The target was an anti-sigma factor antagonist from an unclassified Candidatus Omnitrophota bacterium.

Target sequence: MKIRQSDINGIKVLDVEGDVNMDNSQELRAVLKQLVKDGVKKLLVDLSGSNYIDSSCLATFIEMRKKMNEIDGNIYISSVSGKVKGIFEVSKVDTLFKIFSSKKEALEQI

Starting nanobody, numbered sequentially along the chain: EVQLVESGGGLVQAGGSLRLSCVASGITISNALLAWYRQPPGNERDWVATILGEYTLYADSVKGRFTVSRDNAKNTLYLQMNSLEPEDTATYYCWDKDSEIWGQGTLVTVSS

Co-folded model of the target and the binder:
Amino acid sequence: MKIRQSDINGIKVLDVEGDVNMDNSQELRAVLKQLVKDGVKKLLVDLSGSNYIDSSCLATFIEMRKKMNEIDGNIYISSVSGKVKGIFEVSKVDTLFKIFSSKKEALEQI
Amino acid sequence: EVQLVESGGGLVQAGGSLRLSCVASGITISNALLAWYRQPPGNERDWVATILGEYTLYADSVKGRFTVSRDNAKNTLYLQMNSLEPEDTATYYCWDKDSEIWGQGTLVTVSS
């Protein structure tokens, strides 16, 4: 798993490449925790490079949503497709997040 | 090997209550994405409730009457069903998303 960070129009963007699972979700968790500590208020996680996430990844997103809300920030998700989309939809966890079909659409509306 | 075993089903009068159990082995349920589904006789399996960590979600038809919970020490998922209606008659299944394993099911029959 590879995470790239960029800043676009005041929005911190994380591009996640590769699958996220229990073995590597600690890396993503560490990145997200540091961004909250740094006071990031607008965070977009783009999943176009990921074909699978497990329950540990979903739990991490939910935890970070809570932490972002505590500092009056928001976490957004984009480019959810394939099996990743299925996990969000079947679990109904998609009701907890603003999910965009693409990074471009997300950046235009945040 | 992941295994889910449901229990607690039975015959109950309308307005009554039942608590279903789903004992898990081969997974640790504390952060698992787990769900209850039900299959009414002659119908498709319908989603009832989901639990992931501290978050719970319910189908509109059961909100306010059903509560999903877990006991991490017993590695057990529960479904507390109150104010049961004949329409709740179904075989109830627990399901783990990551393993995609279903339990064998436990039958709930609600009589008027």
């Amino acid at each position: 798993m590879k995470i790239r960070q960029s800043d676009i129009n005041g929005i911190k963007v994380l591009d996640v490449e590769g699958d996220v699972n229990m073995d590597n979700s600690q890396e993503l968790r560490a990145v997200l925790k540091q961004l909250v500590k740094d006071g990031v208020k607008k965070l977009l996680v783009d999943l176009s490079g990921s074909n699978y996430i497990d329950s540990s990844c979903l739990a991490t997103f939910i935890e970070m949503r809570k932490k972002m809300n505590e500092i009056d920030g928001n976490i957004y998700i984009s480019s959810v497709s394939g099996k990743v989309k299925g996990i969000f939809e079947v679990s109904k966890v998609d009701t907890l997040f603003k999910i965009f079909s693409s990074k471009k659409e997300a950046l235009e509306q945040i | 090997e992941v295994q889910l075993v449901e229990s607690g089903g039975g015959l109950v009068q309308a307005g009554g209550s039942l608590r279903l159990s789903c004992v898990a082995s081969g997974i640790t349920i504390s952060n698992a994405l787990l769900a209850w589904y039900r299959q009414p006789p002659g119908n498709e399996r319908d989603w009832v409730a989901t639990i992931l960590g501290e978050y719970t979600l319910y189908a509109d038809s059961v909100k306010g009457r059903f509560t999903v919970s877990r006991d991490n020490a017993k590695n057990t998922l529960y479904l507390q069903m109150n104010s049961l209606e004949p329409e709740d008659t179904a075989t109830y299944y627990c399901w783990d998303k990551d393993s995609e394993i279903w339990g064998q099911g436990t039958l709930v029959t609600v009589s008027s």

All structures and binding outcomes here were computed, and none was measured experimentally.

## Mutant 1

A32D + Y55F + L57K scored far above the starting nanobody and became the reference. In CDR2, Y55 had rested against the target's I62 and L96, and F55 kept these while also reaching K92 and V93. Removing the hydroxyl may have let the ring settle into this largely nonpolar patch. K57 lay along target K92, as the leucine had, and added T95. D32 in CDR1 only grazed target S55, while the binder's unchanged K97 gained a hydrogen bond to target Y52. No single swap could be credited.

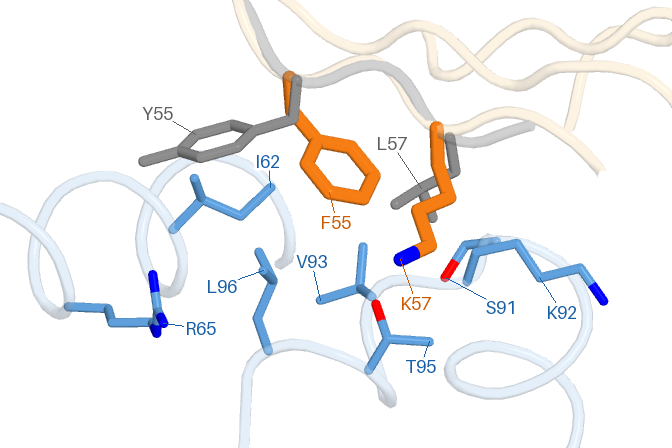
Y55F and L57K near target I62, K92, V93, T95 and L96, with old side chains gray, new ones orange and target residues blue. Each close-up shows one of several predicted models, with close polar atoms joined by dashes; the discussion ignores those that don't recur across predictions.

## Mutant 2

With F55L, the modelled interface deteriorated sharply. Leucine still met target I62 and L96 but lost K92 and V93, and a new hydrogen bond from binder K57 to target T95 did not compensate. Hydrophobicity alone was apparently insufficient, and the broad, flat ring seemed necessary to span the patch.

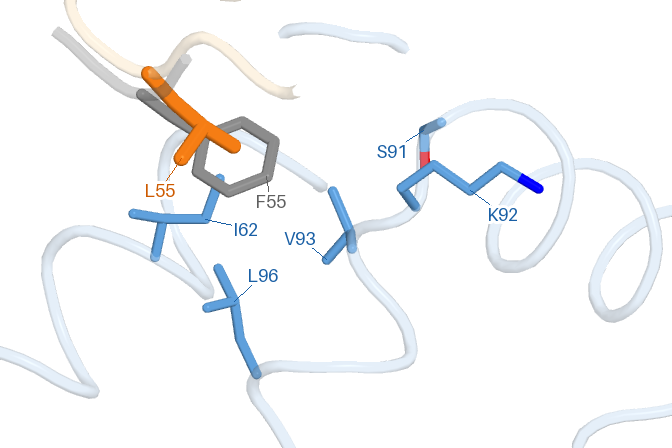
F55L beside target I62, K92, V93 and L96.

## Mutant 3

L33V + E54G + F55I scored far below the reference. No reliable binding arrangement emerged, so the new contacts could not be read. In the reference, L33 lay against target S91 and hydrogen-bonded through its backbone to S55, while E54 brushed target K66. Losing the F55 ring again was a plausible cause, though the other swaps may have contributed.

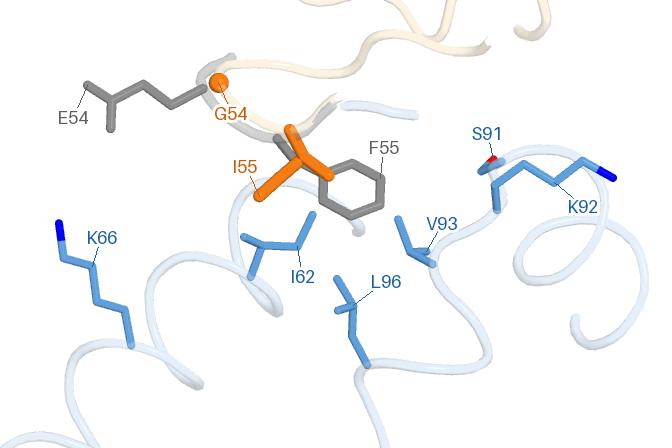
F55I and E54G with target I62, K66, K92, V93 and L96.

## Mutant 4

N31L was expected to be a weaker binder than the reference. This CDR1 position sat at the rim, where asparagine skimmed target S55 and leucine skimmed S55 and S56. Such faint contacts did not explain the decline.

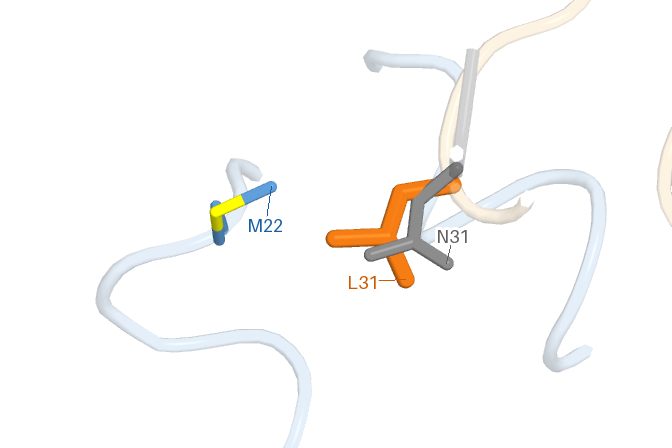
N31L near target M22.

## Mutant 5

L33E + E54P + D98E scored far below the reference, and its placement on the target was uncertain. D98 in CDR3 had hydrogen-bonded to both the side chain and backbone of target S55, despite the like charge of target D54 nearby. Glutamate's extra length could have upset that geometry. The mutant also put a charge where L33 had met target S91 and a backbone-constraining proline in CDR2, either of which might have hurt.

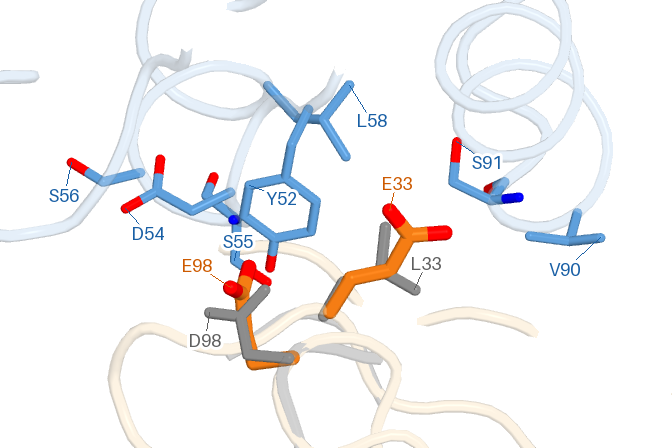
D98E and L33E, overlaid on the reference pose, near target D54, S55 and S91.

## Mutant 6

The modelled interface deteriorated with D32A + E54D + T56I. A32 grazed target S55 as aspartate had, the shortened binder residue 54 lost its light touch on target K66, and position 56 made no lasting contact before or after. Elsewhere, the backbone hydrogen bond from L33 to target S55 and the salt bridge from E100 to target K83 disappeared, suggesting an indirect effect on how the loops sat.

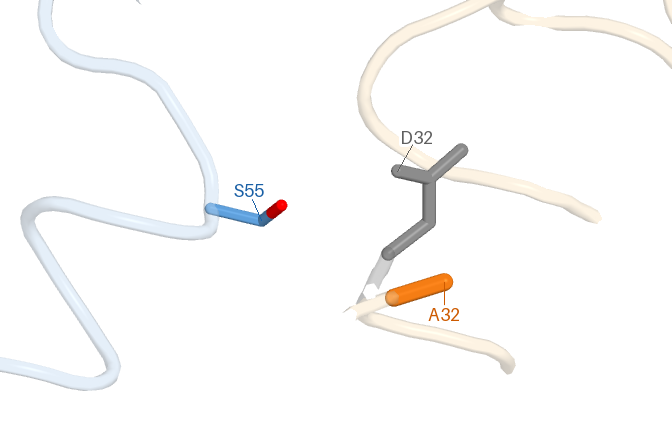
D32A beside target S55.

## Mutant 7

T50S + F55Y + D98G was expected to be a much weaker binder, with no dependable model of the complex. T50 in CDR2 had only lightly touched target V90, S91 and K92. The other swaps restored the starting hydroxyl at position 55 and removed the aspartate that bonded to target S55. Both were plausible liabilities, but their effects could not be separated.

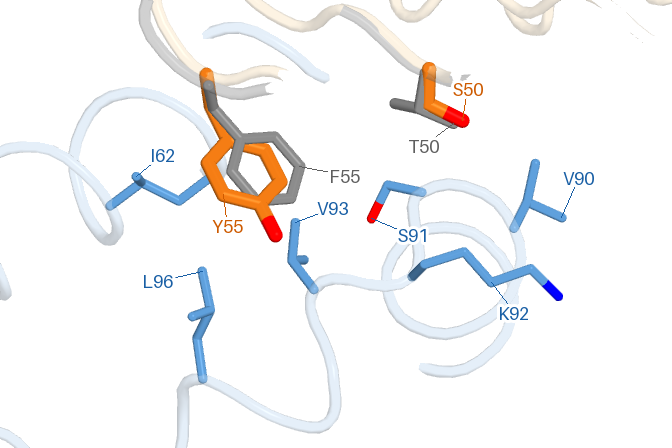
F55Y and T50S with target I62, V90, S91, K92, V93 and L96.

## Mutant 8

F55L + K97R + D98G scored far below the reference and could not be placed with confidence. F55L had already been costly alone. Here the binder also lost the D98 side chain, and a bulkier arginine replaced K97, which had hydrogen-bonded to target Y52 and the I53 backbone while lying against L58 and I87. The result said little about arginine itself.

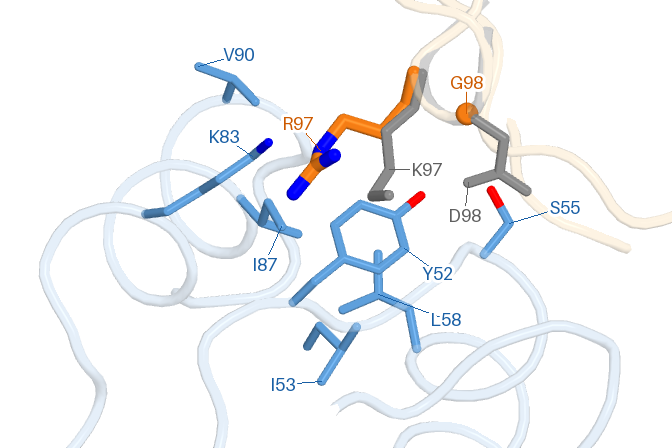
K97R and D98G, overlaid on the reference pose, among target Y52, I53, S55, L58 and I87.

## Mutant 9

D32L was expected to be a weaker binder. Both side chains made only glancing contact with target S55, which left the difference unexplained. Aspartate may have suited an exposed position or helped to shape CDR1.

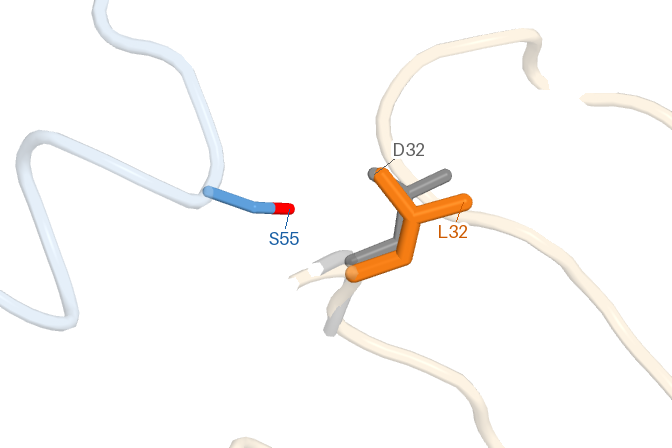
D32L next to target S55.

## Mutant 10

With K97L, the modelled interface improved, and this mutant became the reference. Leucine in CDR3 kept the contact with target I87 but gave up lysine's contact with L58 and its hydrogen bonds to Y52 and I53. Burying a charged group means stripping water from it, and those bonds may not have repaid the cost. A compact nonpolar side chain would avoid that penalty.

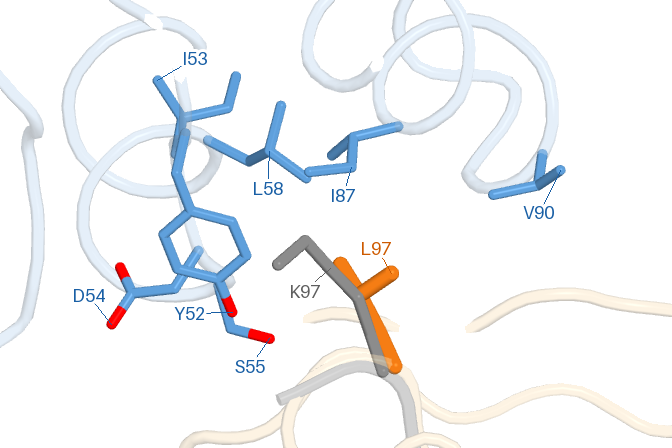
K97L among target Y52, I53, L58 and I87.

## Mutant 11

N31T + T50S + L97F scored far below the new reference, and no trustworthy pose was found. Binder positions 31 and 50 had made only marginal contacts, while L97 had rested on target I87. A larger ring might have fitted less well there, but changes in loop shape from the other swaps were also possible.

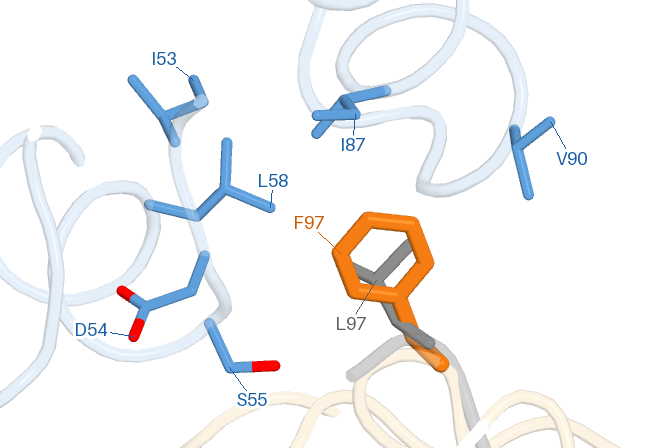
L97F with target S55, L58, I87 and V90.

## Mutant 12

L52I + F55W + D98K was expected to be a far weaker binder, and its binding mode remained unresolved. L52 in CDR2 had nestled against target L58 and A59, where isoleucine's earlier branching might fit poorly, and tryptophan may have been too large for the F55 site. Lysine could in principle attract target D54, but it could not accept hydrogen bonds from S55 as aspartate can.

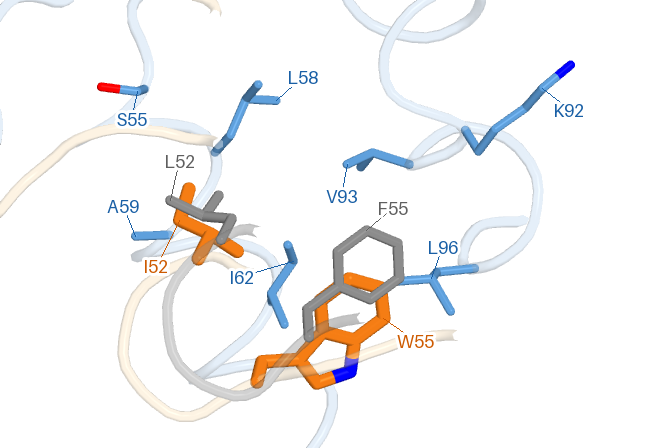
F55W and L52I against target L58, A59, I62, K92, V93 and L96.

## Mutant 13

D32A + E54D + E100G scored about level with the reference, which was retained. The binder's new D54 formed a salt bridge with target K66, while G100 in CDR3 gave up the one with K83. A32 still grazed target S55, whose hydrogen bond to the binder backbone moved from L33 to N31. Gains and losses may have cancelled.

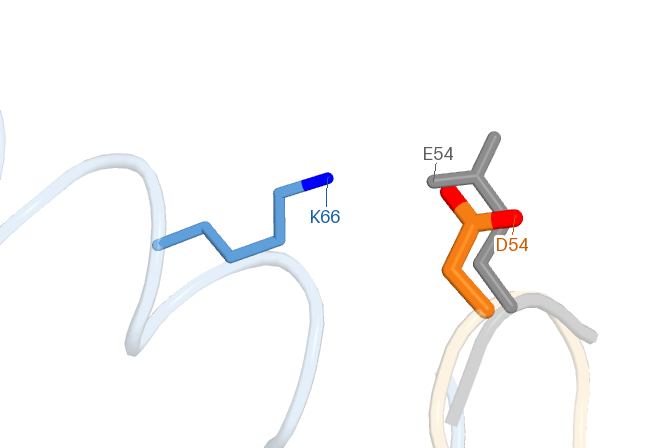
E54D beside target K66.

## Mutant 14

T28N + I29V + N31L scored above the reference and replaced it. Positions 28 and 29 in CDR1 had no persistent target contact before or after, and L31 added only a light touch on target M22 to that on S55. The contacts offered little explanation. N31L alone had scored below an earlier reference, so its effect may have depended on the neighbouring swaps or on L97, or the gain may have come from positions 28 and 29.

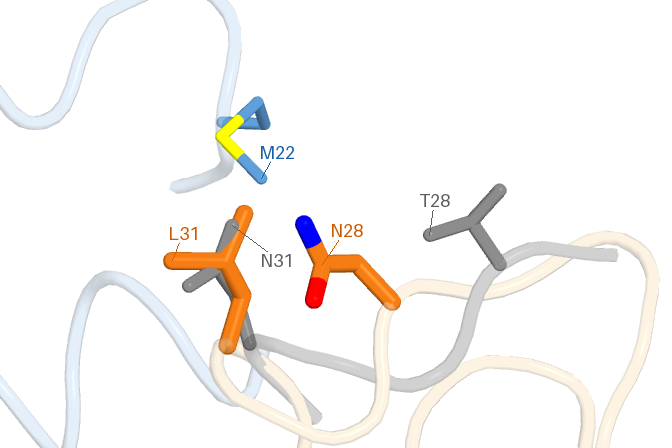
N31L and T28N with target M22.

## Mutant 15

The modelled interface deteriorated greatly with L31D + L52T + L97M. D31 brushed target M22 and S55 as leucine had. L52 had covered target L58, A59 and I62, whereas the smaller, polar threonine only just reached I62. M97 extended beyond target I87 to D54, S55 and L58, yet the wider contact did not rescue the mutant. Lost nonpolar packing at position 52 was a likely contributor.

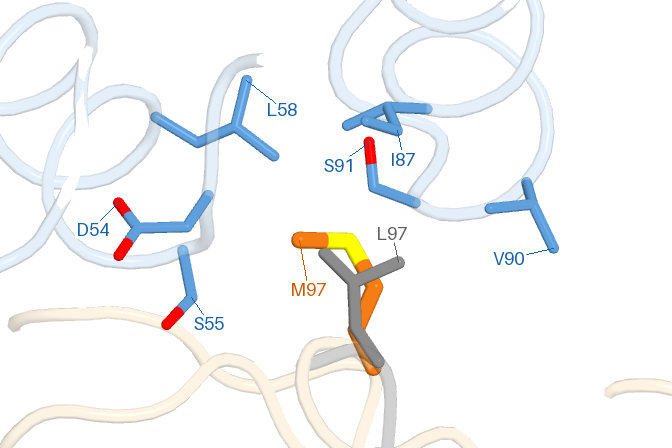
L97M among target D54, S55, L58 and I87.

## Mutant 16

D32A + L97F + E100G scored below the reference. F97 touched target V90 as well as I87, so the ring could be accommodated in this setting. However, G100 lost the salt bridge to target K83 and A32 drew away from S55, although binder E54 gained a salt bridge to target K66. The L33 backbone bond to target S55 also vanished, as in the earlier D32A mutants, hinting that D32 helped to position CDR1.

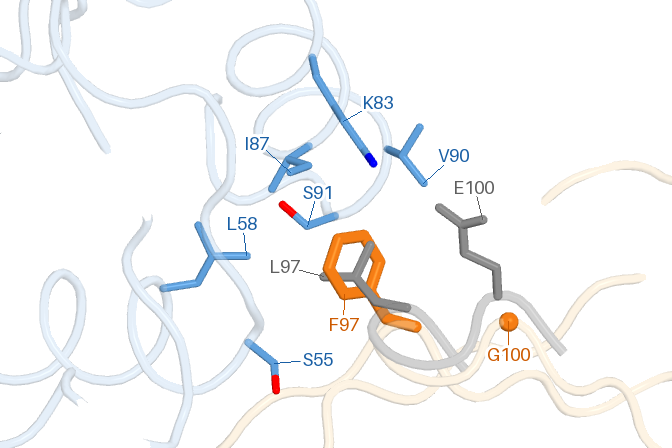
L97F and E100G with target K83, I87 and V90.

## Mutant 17

D32N + L33I + L52F was expected to be a much weaker binder and gave no credible pose. It removed the charge at position 32, reshaped the side chain that met target S91, and put a ring where L52 had fitted against target L58, A59 and I62. Crowding was possible, but no swap was isolated.

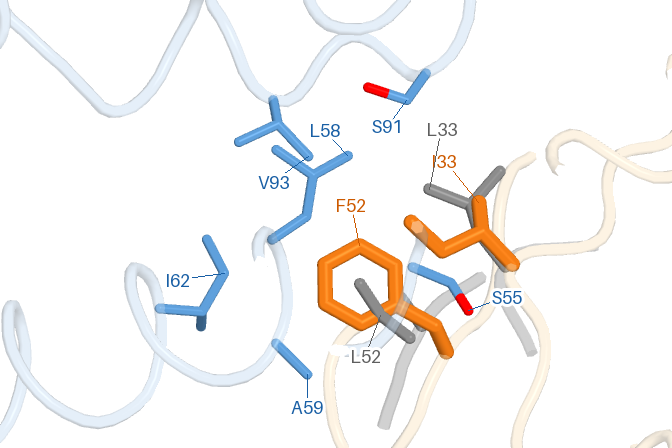
L52F and L33I near target S55, L58, A59, I62 and S91.

## The resulting design

Mutant 14 was the best design, carrying T28N + I29V + N31L + A32D + Y55F + L57K + K97L. It scored far above the starting nanobody, with a confidently modelled interface.

Final sequence: EVQLVESGGGLVQAGGSLRLSCVASGINVSLDLLAWYRQPPGNERDWVATILGEFTKYADSVKGRFTVSRDNAKNTLYLQMNSLEPEDTATYYCWDLDSEIWGQGTLVTVSS

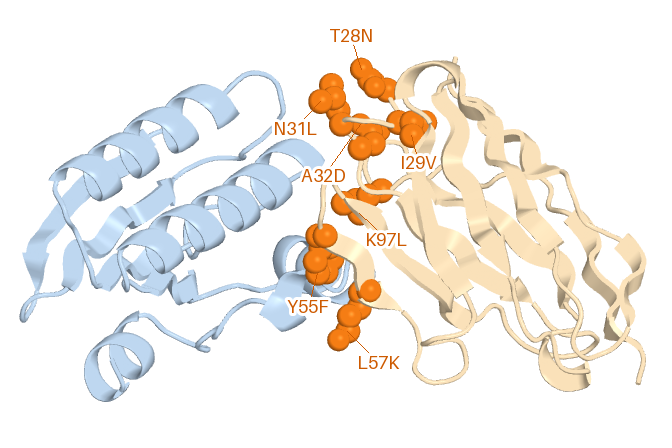
The final complex, with the target pale blue, the binder pale orange and the side chains that differ from the start as orange spheres.

The predictions favored well-fitted nonpolar side chains against the target's helices. The clearest preferences, each supported by a single swap, were phenylalanine over leucine at binder position 55, spanning target I62, K92, V93 and L96, and leucine over lysine at position 97, against target I87. Binder L52 covered target L58, A59 and I62, and L33 met S91, though both leucines were only replaced alongside other swaps. Binder K57 lay along target K92 and T95, while W47 and W95, never varied, met target K92 and V90 respectively.

Among polar features, the favored designs kept hydrogen bonds to target S55 from binder D98 and the L33 backbone. Aspartate was preferred to leucine at binder position 32 despite little direct contact. The salt bridge from binder E100 to target K83 seemed more negotiable, since one mutant lost it without a net cost.

The predictions argued against giving up the F55 ring and, less directly, against replacing L33, L52 or D98, as every mutant that did so scored far below its reference. Extra contacts did not guarantee a gain, and rim swaps such as N31L had to be judged in the sequence that carried them.